Nanobody design against a bacterial OB-fold protein

The target was a protein from Pseudomonadota annotated as a nucleic acid binding OB-fold of the tRNA/helicase type, possibly one domain of a larger chain. The site lay mainly on its strands and loops and mixed hydrophobic side chains with a few polar ones. All structures and changes in binding described here were computed, and none was observed experimentally.

Target sequence: MKKMLLGVALAGLLGLSGCDYLPFGFTPVKEIMTSPAQFEGKEVRVKGKVKDIVKVPLVDLKLYVLDDGSGEVTVVAGESLPAVNETVTVKGVVESMAIMGGESIGLRIKEKKRF

Starting nanobody: QVQLQESGGGLVQAGGSLRLSCAASGSNIDLYLPTWYRQAPGKQREWVATMTPDGDLYYASSVEGRFTLSRDNAKNTVYLQMNSLKPEDTAVYYCNLIQGNRFYWGQGTQVTVSS

Predicted starting complex, target first:
Amino acid sequence: MKKMLLGVALAGLLGLSGCDYLPFGFTPVKEIMTSPAQFEGKEVRVKGKVKDIVKVPLVDLKLYVLDDGSGEVTVVAGESLPAVNETVTVKGVVESMAIMGGESIGLRIKEKKRF
Amino acid sequence: QVQLQESGGGLVQAGGSLRLSCAASGSNIDLYLPTWYRQAPGKQREWVATMTPDGDLYYASSVEGRFTLSRDNAKNTVYLQMNSLKPEDTAVYYCNLIQGNRFYWGQGTQVTVSS
Repeated sequence: MKKMLLGVALAGLLGLSGCDYLPFGFTPVKEIMTSPAQFEGKEVRVKGKVKDIVKVPLVDLKLYVLDDGSGEVTVVAGESLPAVNETVTVKGVVESMAIMGGESIGLRIKEKKRF
Repeated sequence: QVQLQESGGGLVQAGGSLRLSCAASGSNIDLYLPTWYRQAPGKQREWVATMTPDGDLYYASSVEGRFTLSRDNAKNTVYLQMNSLKPEDTAVYYCNLIQGNRFYWGQGTQVTVSS
């Protein structure tokens, strides 16, 4: 990021890294996890394998872990959970998990759509 | 790197009590969304109890009034007090919590309630 901003004249070879991390393809989970402040509130598209699921019935909370080969991220599912070992594409918003009092203790994707 | 260790299981007669512990090890850990599940042989994993981020407690109807969830943040430990145990409570009990972007599971502790 700093090299890209400060070295705009060399954008040719690095243009993919500056242009690609937002719009065209999938955002690597590793990039989200290593730059949480830059991704919080942003819509991302991630493709990966479902590694684990958790359902908490009375709280109506459905979570799954998505592994894209670069890292793992927790996804807050919408209406349904995917199957473990299923490969899915998720469009969703990156959010911190906050508790009352404003303390953030983790990062997750709130699912908007799953393909 | 969080590890969870369940303990406190064992053999008890119907009507008895056990207290399960789930100790989290690692650097300073916030216990986020502590949840207990159980799995009897040949059955699917069943949700038992959850503490929400707001501190509210939820229980499966089969255990409500008999089981009590609590935590000790100084010890990074979650407890499940199980009273008035029934043979139907026989299962391996697992604790689960979220830290960062992942679910963490213990290896489980066996509870066996004899009639």

Residues were numbered sequentially along each chain, without an antibody numbering scheme. In the starting model, the nanobody's CDR2 rested on target V56, L58 and V59, while CDR3 reached D52 to V54, L63 to V65, E72, T74, M97, I105 and L107. Framework residues also met the target between D52 and L58. Each candidate was made by swapping nanobody residues in the baseline, the best design up to that point, and was compared with it.

The first candidate swapped G to A at position 100 in CDR3, where the glycine had formed a backbone hydrogen bond with target I105. The result was a large predicted gain, and it became the baseline. A100 packed on target M97 and traded the I105 bond for one from its backbone to R108, while nanobody I98 gained contact with target V54. The added methyl group probably supplied hydrophobic packing and steadied the loop, since alanine allows fewer backbone conformations than glycine.

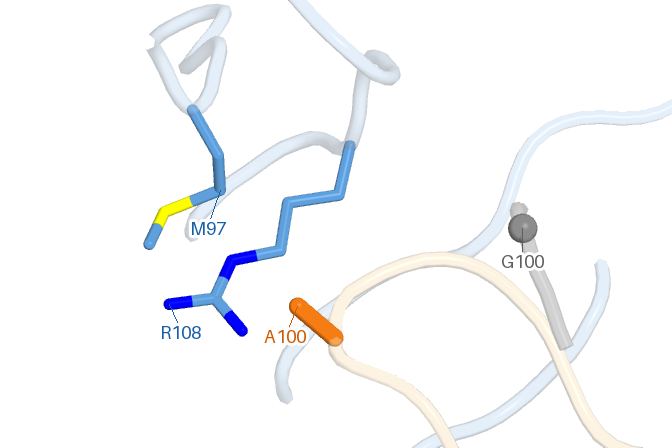
G to A at position 100 near target M97 and R108, with the old binder laid onto the new pose, the old side chain gray, the new one orange and target residues blue. Throughout, dashed lines are the polar contacts of just the one model drawn; some don't hold up in repeat predictions, and the text doesn't count them.

Candidate 2 combined L to I at position 33 in CDR1, D to T at 56 in CDR2 and N to A at 101 in CDR3. L33 had grazed target V59 and L61, D56 had no steady contact, and the backbone of N101 had hydrogen-bonded to target T74. It ranked worse and was set aside. I33 only brushed target L61, and T56 stayed free. A101 kept the T74 bond and packed on target M97, I105 and G106, while nanobody I98 gained target L61. These contacts did not explain the loss.

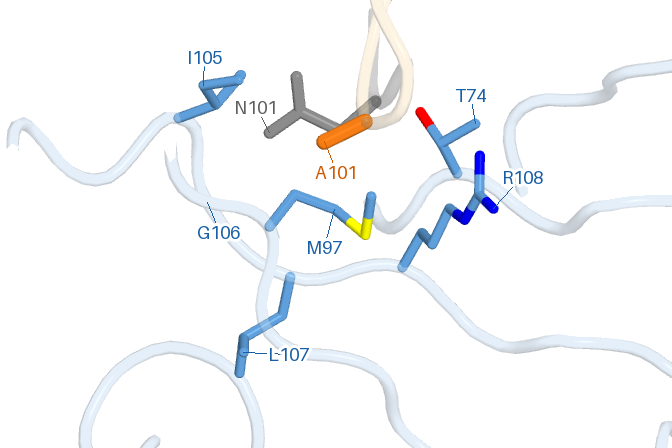
N to A at position 101, with target T74, M97 and I105 to R108.

Candidate 3 swapped T to V at position 50, N to F at 101 and F to Y at 103. T50, in CDR2, had packed on target V56, and N101 had bonded to T74. F103, in CDR3, had lain against target D52, I53, V54, L63 and V65. The predicted loss was large, and no reliable complex emerged. A ring at 101 may have crowded the target, or the tyrosine hydroxyl may have suited the mostly hydrophobic patch poorly.

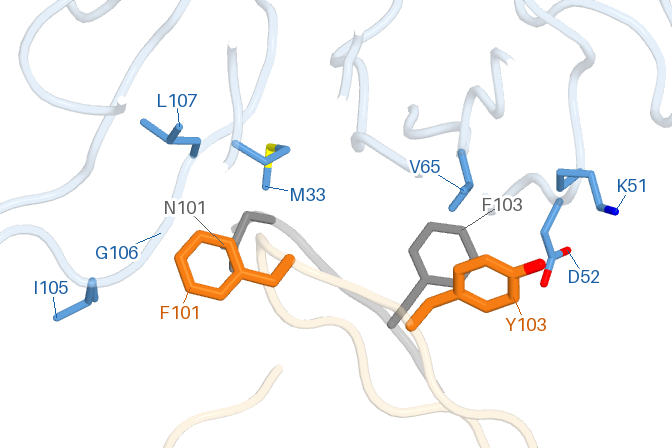
N to F at 101 and F to Y at 103, laid onto the baseline pose near target D52, V65 and I105 to L107.

Next came Y to N at position 58, N to G at 96 and N to Y at 101. Y58, in CDR2, had packed on target L58 and V59. In CDR3, N96 had skimmed target V54 and N101 had held T74. This candidate ranked far worse, with its placement uncertain. Bulk at 101 was again a suspect, although the other swaps could have contributed.

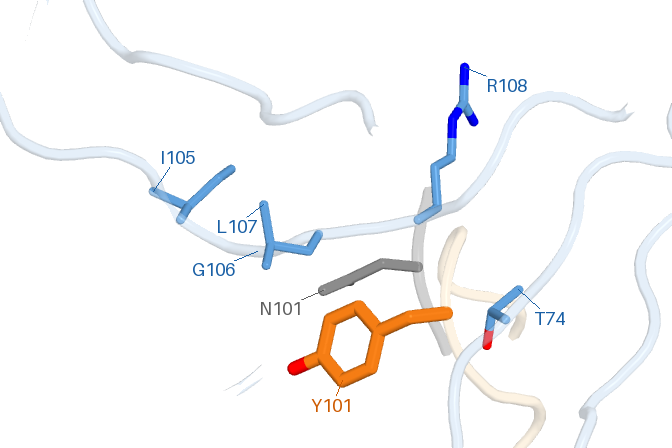
N to Y at 101, laid onto the baseline pose beside target T74 and I105 to R108.

Candidate 5 changed T to A at position 50, N to R at 101 and R to S at 102. The old residues had, respectively, packed on target V56, bonded to T74, and lightly touched T74 and I105. A large predicted loss followed, without a dependable pose. Arginine at 101 would have put a long, positive side chain near target R108, a plausible source of crowding and repulsion.

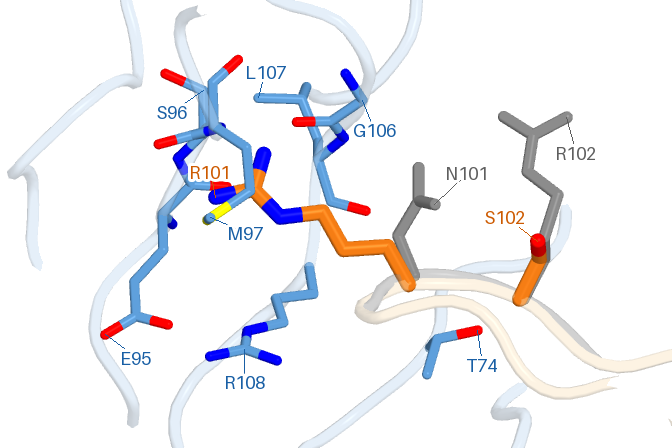
N to R at 101 and R to S at 102, laid onto the baseline pose near target T74, M97 and R108.

In candidate 6, Y to H at position 58 accompanied N to Q at 101 and F to M at 103. These altered the residues meeting target L58 and V59, T74, and the patch around V54 and L63. It ranked far worse and could not be placed with confidence. Flexible methionine may have replaced the flat ring poorly, and glutamine lengthened the side chain at 101.

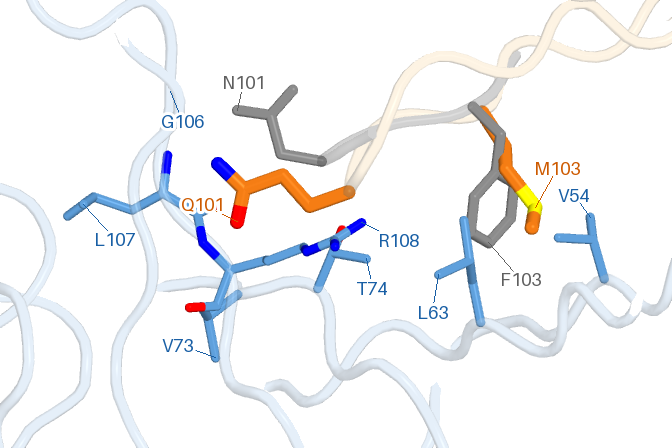
N to Q at 101 and F to M at 103, laid onto the baseline pose with target V54, L63, T74 and R108.

Candidate 7 carried Y to E at position 59 in CDR2, A to L at 100 and N to R at 101. Y59 had only brushed target L58, whereas A100 had engaged M97 and R108, and N101 had bonded to T74. The model predicted a large loss and left the pose unresolved. Enlarging two adjacent residues may have kept the loop's backbone from approaching the target.

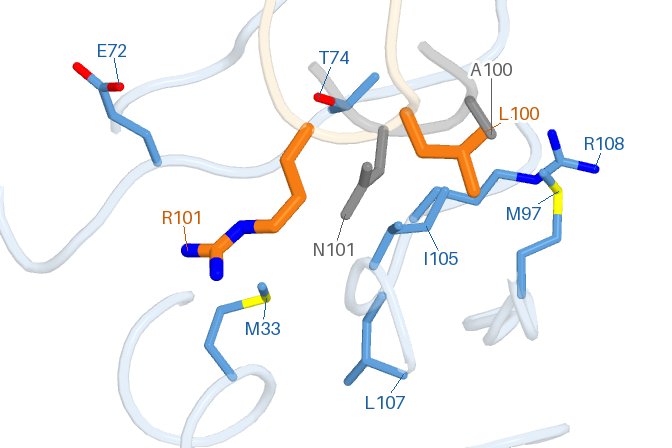
N to R at 101 and A to L at 100, with target T74, M97, I105 and R108.

Candidate 8 swapped P to T at position 34 in CDR1, A to G at 100 and N to S at 101. P34 had no steady contact, A100 had met target M97 and R108, and N101 had held T74. It ranked worse. T34 made no lasting contact, and G100 merely grazed its target neighbors. S101 kept the T74 bond, added one to the target L107 backbone and packed on R108. Nanobody I98 gained target L61, but F103 lost target I53. Removing the methyl at 100 was the likeliest cause, given the first candidate.

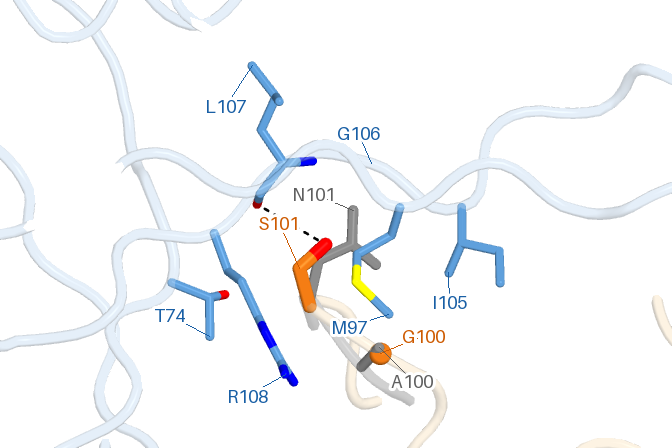
N to S at 101 and A to G at 100, beside target T74, M97, L107 and R108.

The ninth candidate combined T to S at position 35 in CDR1, Y to T at 58 and F to Y at 103. T35 had lacked a steady partner, Y58 had covered target L58 and V59, and F103 had occupied the patch around V54 and L63. The outcome was a large predicted loss with no trustworthy pose. Position 101 was unchanged here, which strengthened the suspicion that a hydroxyl at 103 was costly.

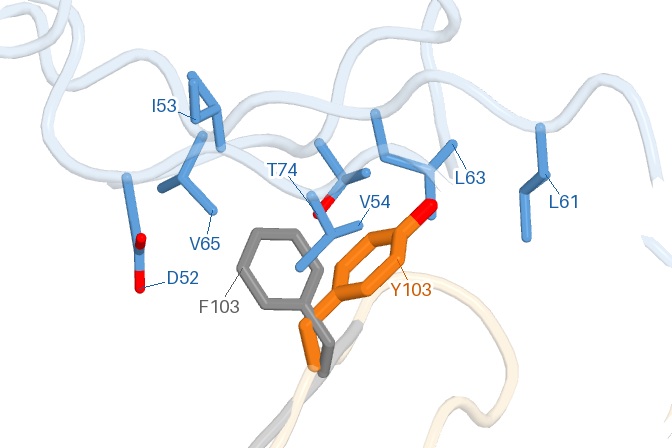
F to Y at 103, laid onto the baseline pose among target D52 to V54, L63 and V65.

Candidate 10 changed L to M at position 33, T to I at 50 and F to N at 103. L33 had skimmed target V59 and L61, T50 had rested on V56, and F103 had spanned D52 to V54, L63 and V65. It ranked far worse, and its position on the target was uncertain. Small, polar asparagine probably could not replace the ring's broad hydrophobic packing.

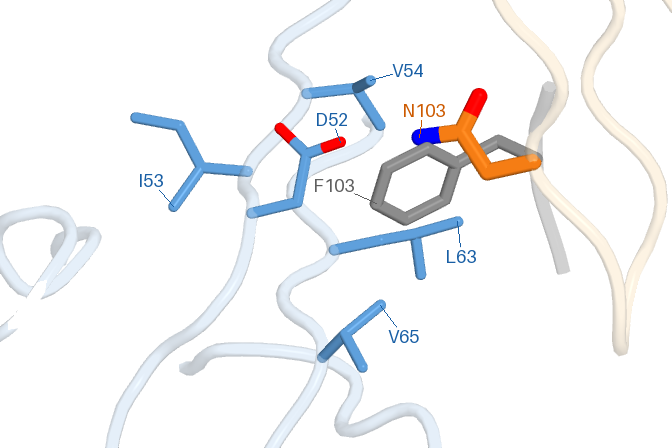
F to N at 103, laid onto the baseline pose with target D52 to V54, L63 and V65.

Candidate 11 brought together T to V at position 50, A to Y at 100 and F to L at 103. The replaced residues had touched target V56, M97 and R108, and the patch around V54 and L63, respectively. The predicted loss was large, with no secure pose. Leucine preserved hydrophobicity but not shape, and tyrosine may have been too big at 100.

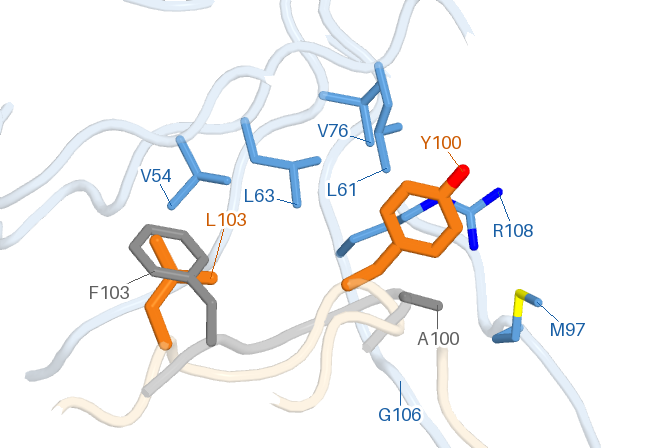
A to Y at 100 and F to L at 103, with target V54, L63, M97 and R108.

Candidate 12 swapped N to I at position 28 in CDR1, Y to G at 58 and N to A at 101. N28 had no steady contact, Y58 had packed on target L58 and V59, and N101 had bonded to T74. It ranked better and became the baseline. I28 stayed free, G58 scarcely touched target L58, and A101 kept its backbone bond while packing on target G106 and R108.

Elsewhere, nanobody L33, Y37 and T50 gained packing on target V59, V54 and L58, respectively. Nanobody W47 lost target V56, I98 lost V54, and A100 lost its bond to R108. Removing the tyrosine may have let the interface settle differently, but no swap could be credited alone, and alanine at 101 had also appeared in a predicted loss.

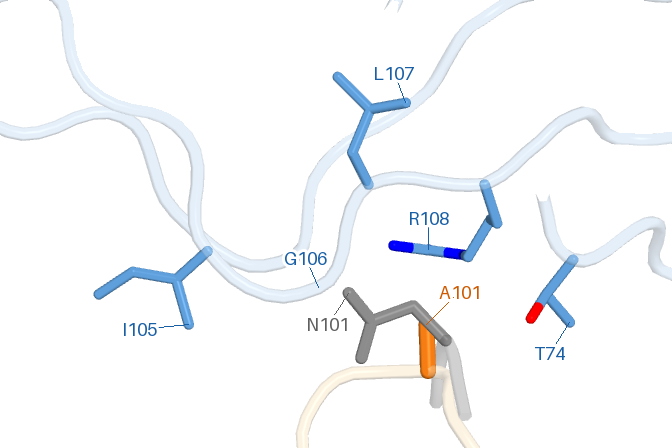
N to A at 101, with target T74 and I105 to R108.

Candidate 13 made the swaps L to I at position 33, T to V at 35 and F to Y at 103. L33 had packed on target V59, T35 had grazed V56, and F103 had covered its patch, now including Y64. It ranked far worse and lacked a reliable pose. Burying the tyrosine hydroxyl was again a plausible penalty.

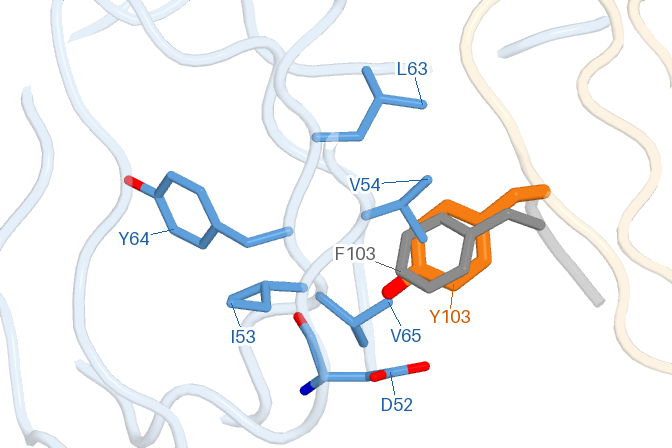
F to Y at 103, among target D52 to V54 and L63 to V65.

In candidate 14, the swaps were L to K at position 57 and G to H at 58 in CDR2, and I to M at 98 in CDR3. L57 and G58 had both brushed target L58, while I98 had packed on L63. A large loss was predicted, and the complex was poorly defined. Methionine may have fitted less snugly than branched isoleucine, or the CDR2 changes may have disturbed the new arrangement.

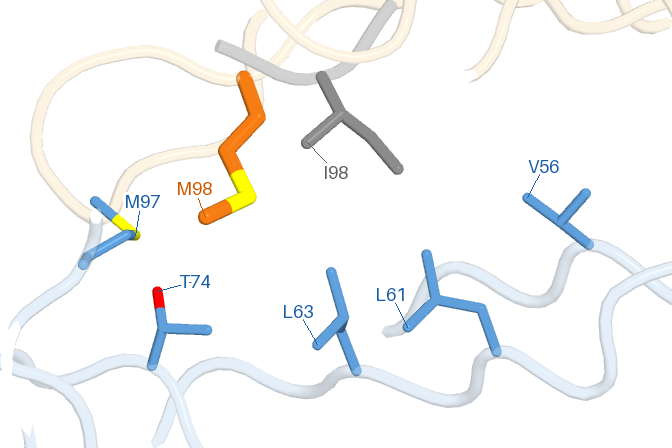
I to M at 98, with target V56, L61, L63 and M97.

Candidate 15 swapped T to W at position 35, T to W at 52 in CDR2 and A to H at 100. T35 had skimmed target V56, T52 had packed on L58, and A100 had lightly touched M97, I105 and G106. It ranked far worse, with no convincing placement. Rings in place of three small side chains probably demanded more room than the interface offered.

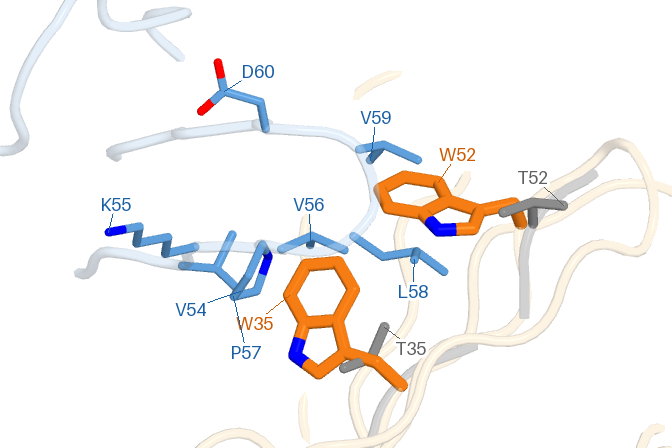
T to W at 52 and at 35, laid onto the baseline pose along target V54 to D60.

Candidate 16 combined L to F at position 57, G to A at 58 and F to Y at 103. The first two residues had grazed target L58, and F103 had packed around V54 and L63. The result was a large predicted loss and an unresolved pose. Tyrosine at 103 had now accompanied such a loss with several sets of partners, making it the likeliest cause.

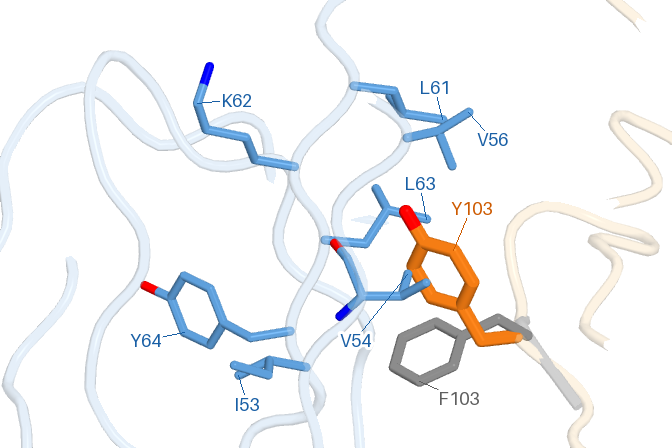
F to Y at 103, laid onto the baseline pose near target I53, V54, L63 and Y64.

Candidate 17 changed L to V at position 31 in CDR1, L to I at 33 and D to T at 56. Only L33 had made a steady contact, with target V59. This was a predicted gain, and the swaps were kept. Neither V31 nor I33 touched the target steadily, and T56 only brushed target L58, so the contacts offered no explanation. The swaps at 33 and 56 had ranked worse alongside A101 in candidate 2, suggesting that their value depended on the surrounding sequence.

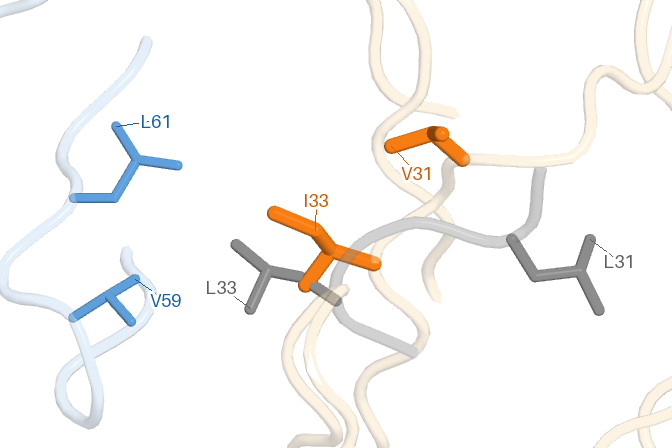
L to I at 33 and L to V at 31, with target V59 and L61.

Candidate 17 was the best design overall, ranking far better than the start with a confidently modelled interface. It carried I28, V31, I33, T56, G58, A100 and A101.

Final nanobody: QVQLQESGGGLVQAGGSLRLSCAASGSIIDVYIPTWYRQAPGKQREWVATMTPDGTLGYASSVEGRFTLSRDNAKNTVYLQMNSLKPEDTAVYYCNLIQAARFYWGQGTQVTVSS

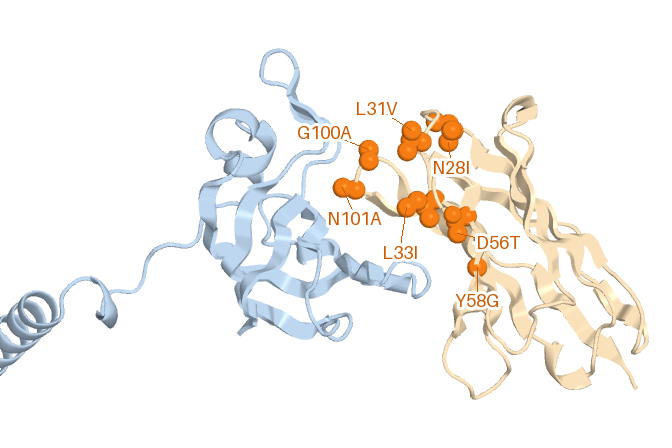
The final complex, with the target pale blue, the nanobody pale orange and side chains that differ from the start as orange spheres.

The predictions favored an interface centered on nanobody F103, spread across target D52 to V54 and L63 to V65, with I98 beside it on target L63. In the framework, Y37 and W105 packed on target V54 and hydrogen-bonded to the K55 backbone and D52, respectively, while W47 rested on target P57. These framework residues were never varied. The compact threonines at nanobody positions 50 and 52 met target V56 and L58, and the ring at position 58 was dispensable.

In CDR3, the predictions favored alanine at 100, the only swap tested alone, and a small residue at 101, where alanine packed on target G106 and R108 while its backbone bonded to T74. They disfavored larger side chains at 100, anything longer than asparagine at 101, and every tested replacement of F103, T50 or I98, although each came with other swaps. As modelled, this target preferred a phenylalanine on its hydrophobic patch and small side chains where the CDR3 backbone approached it.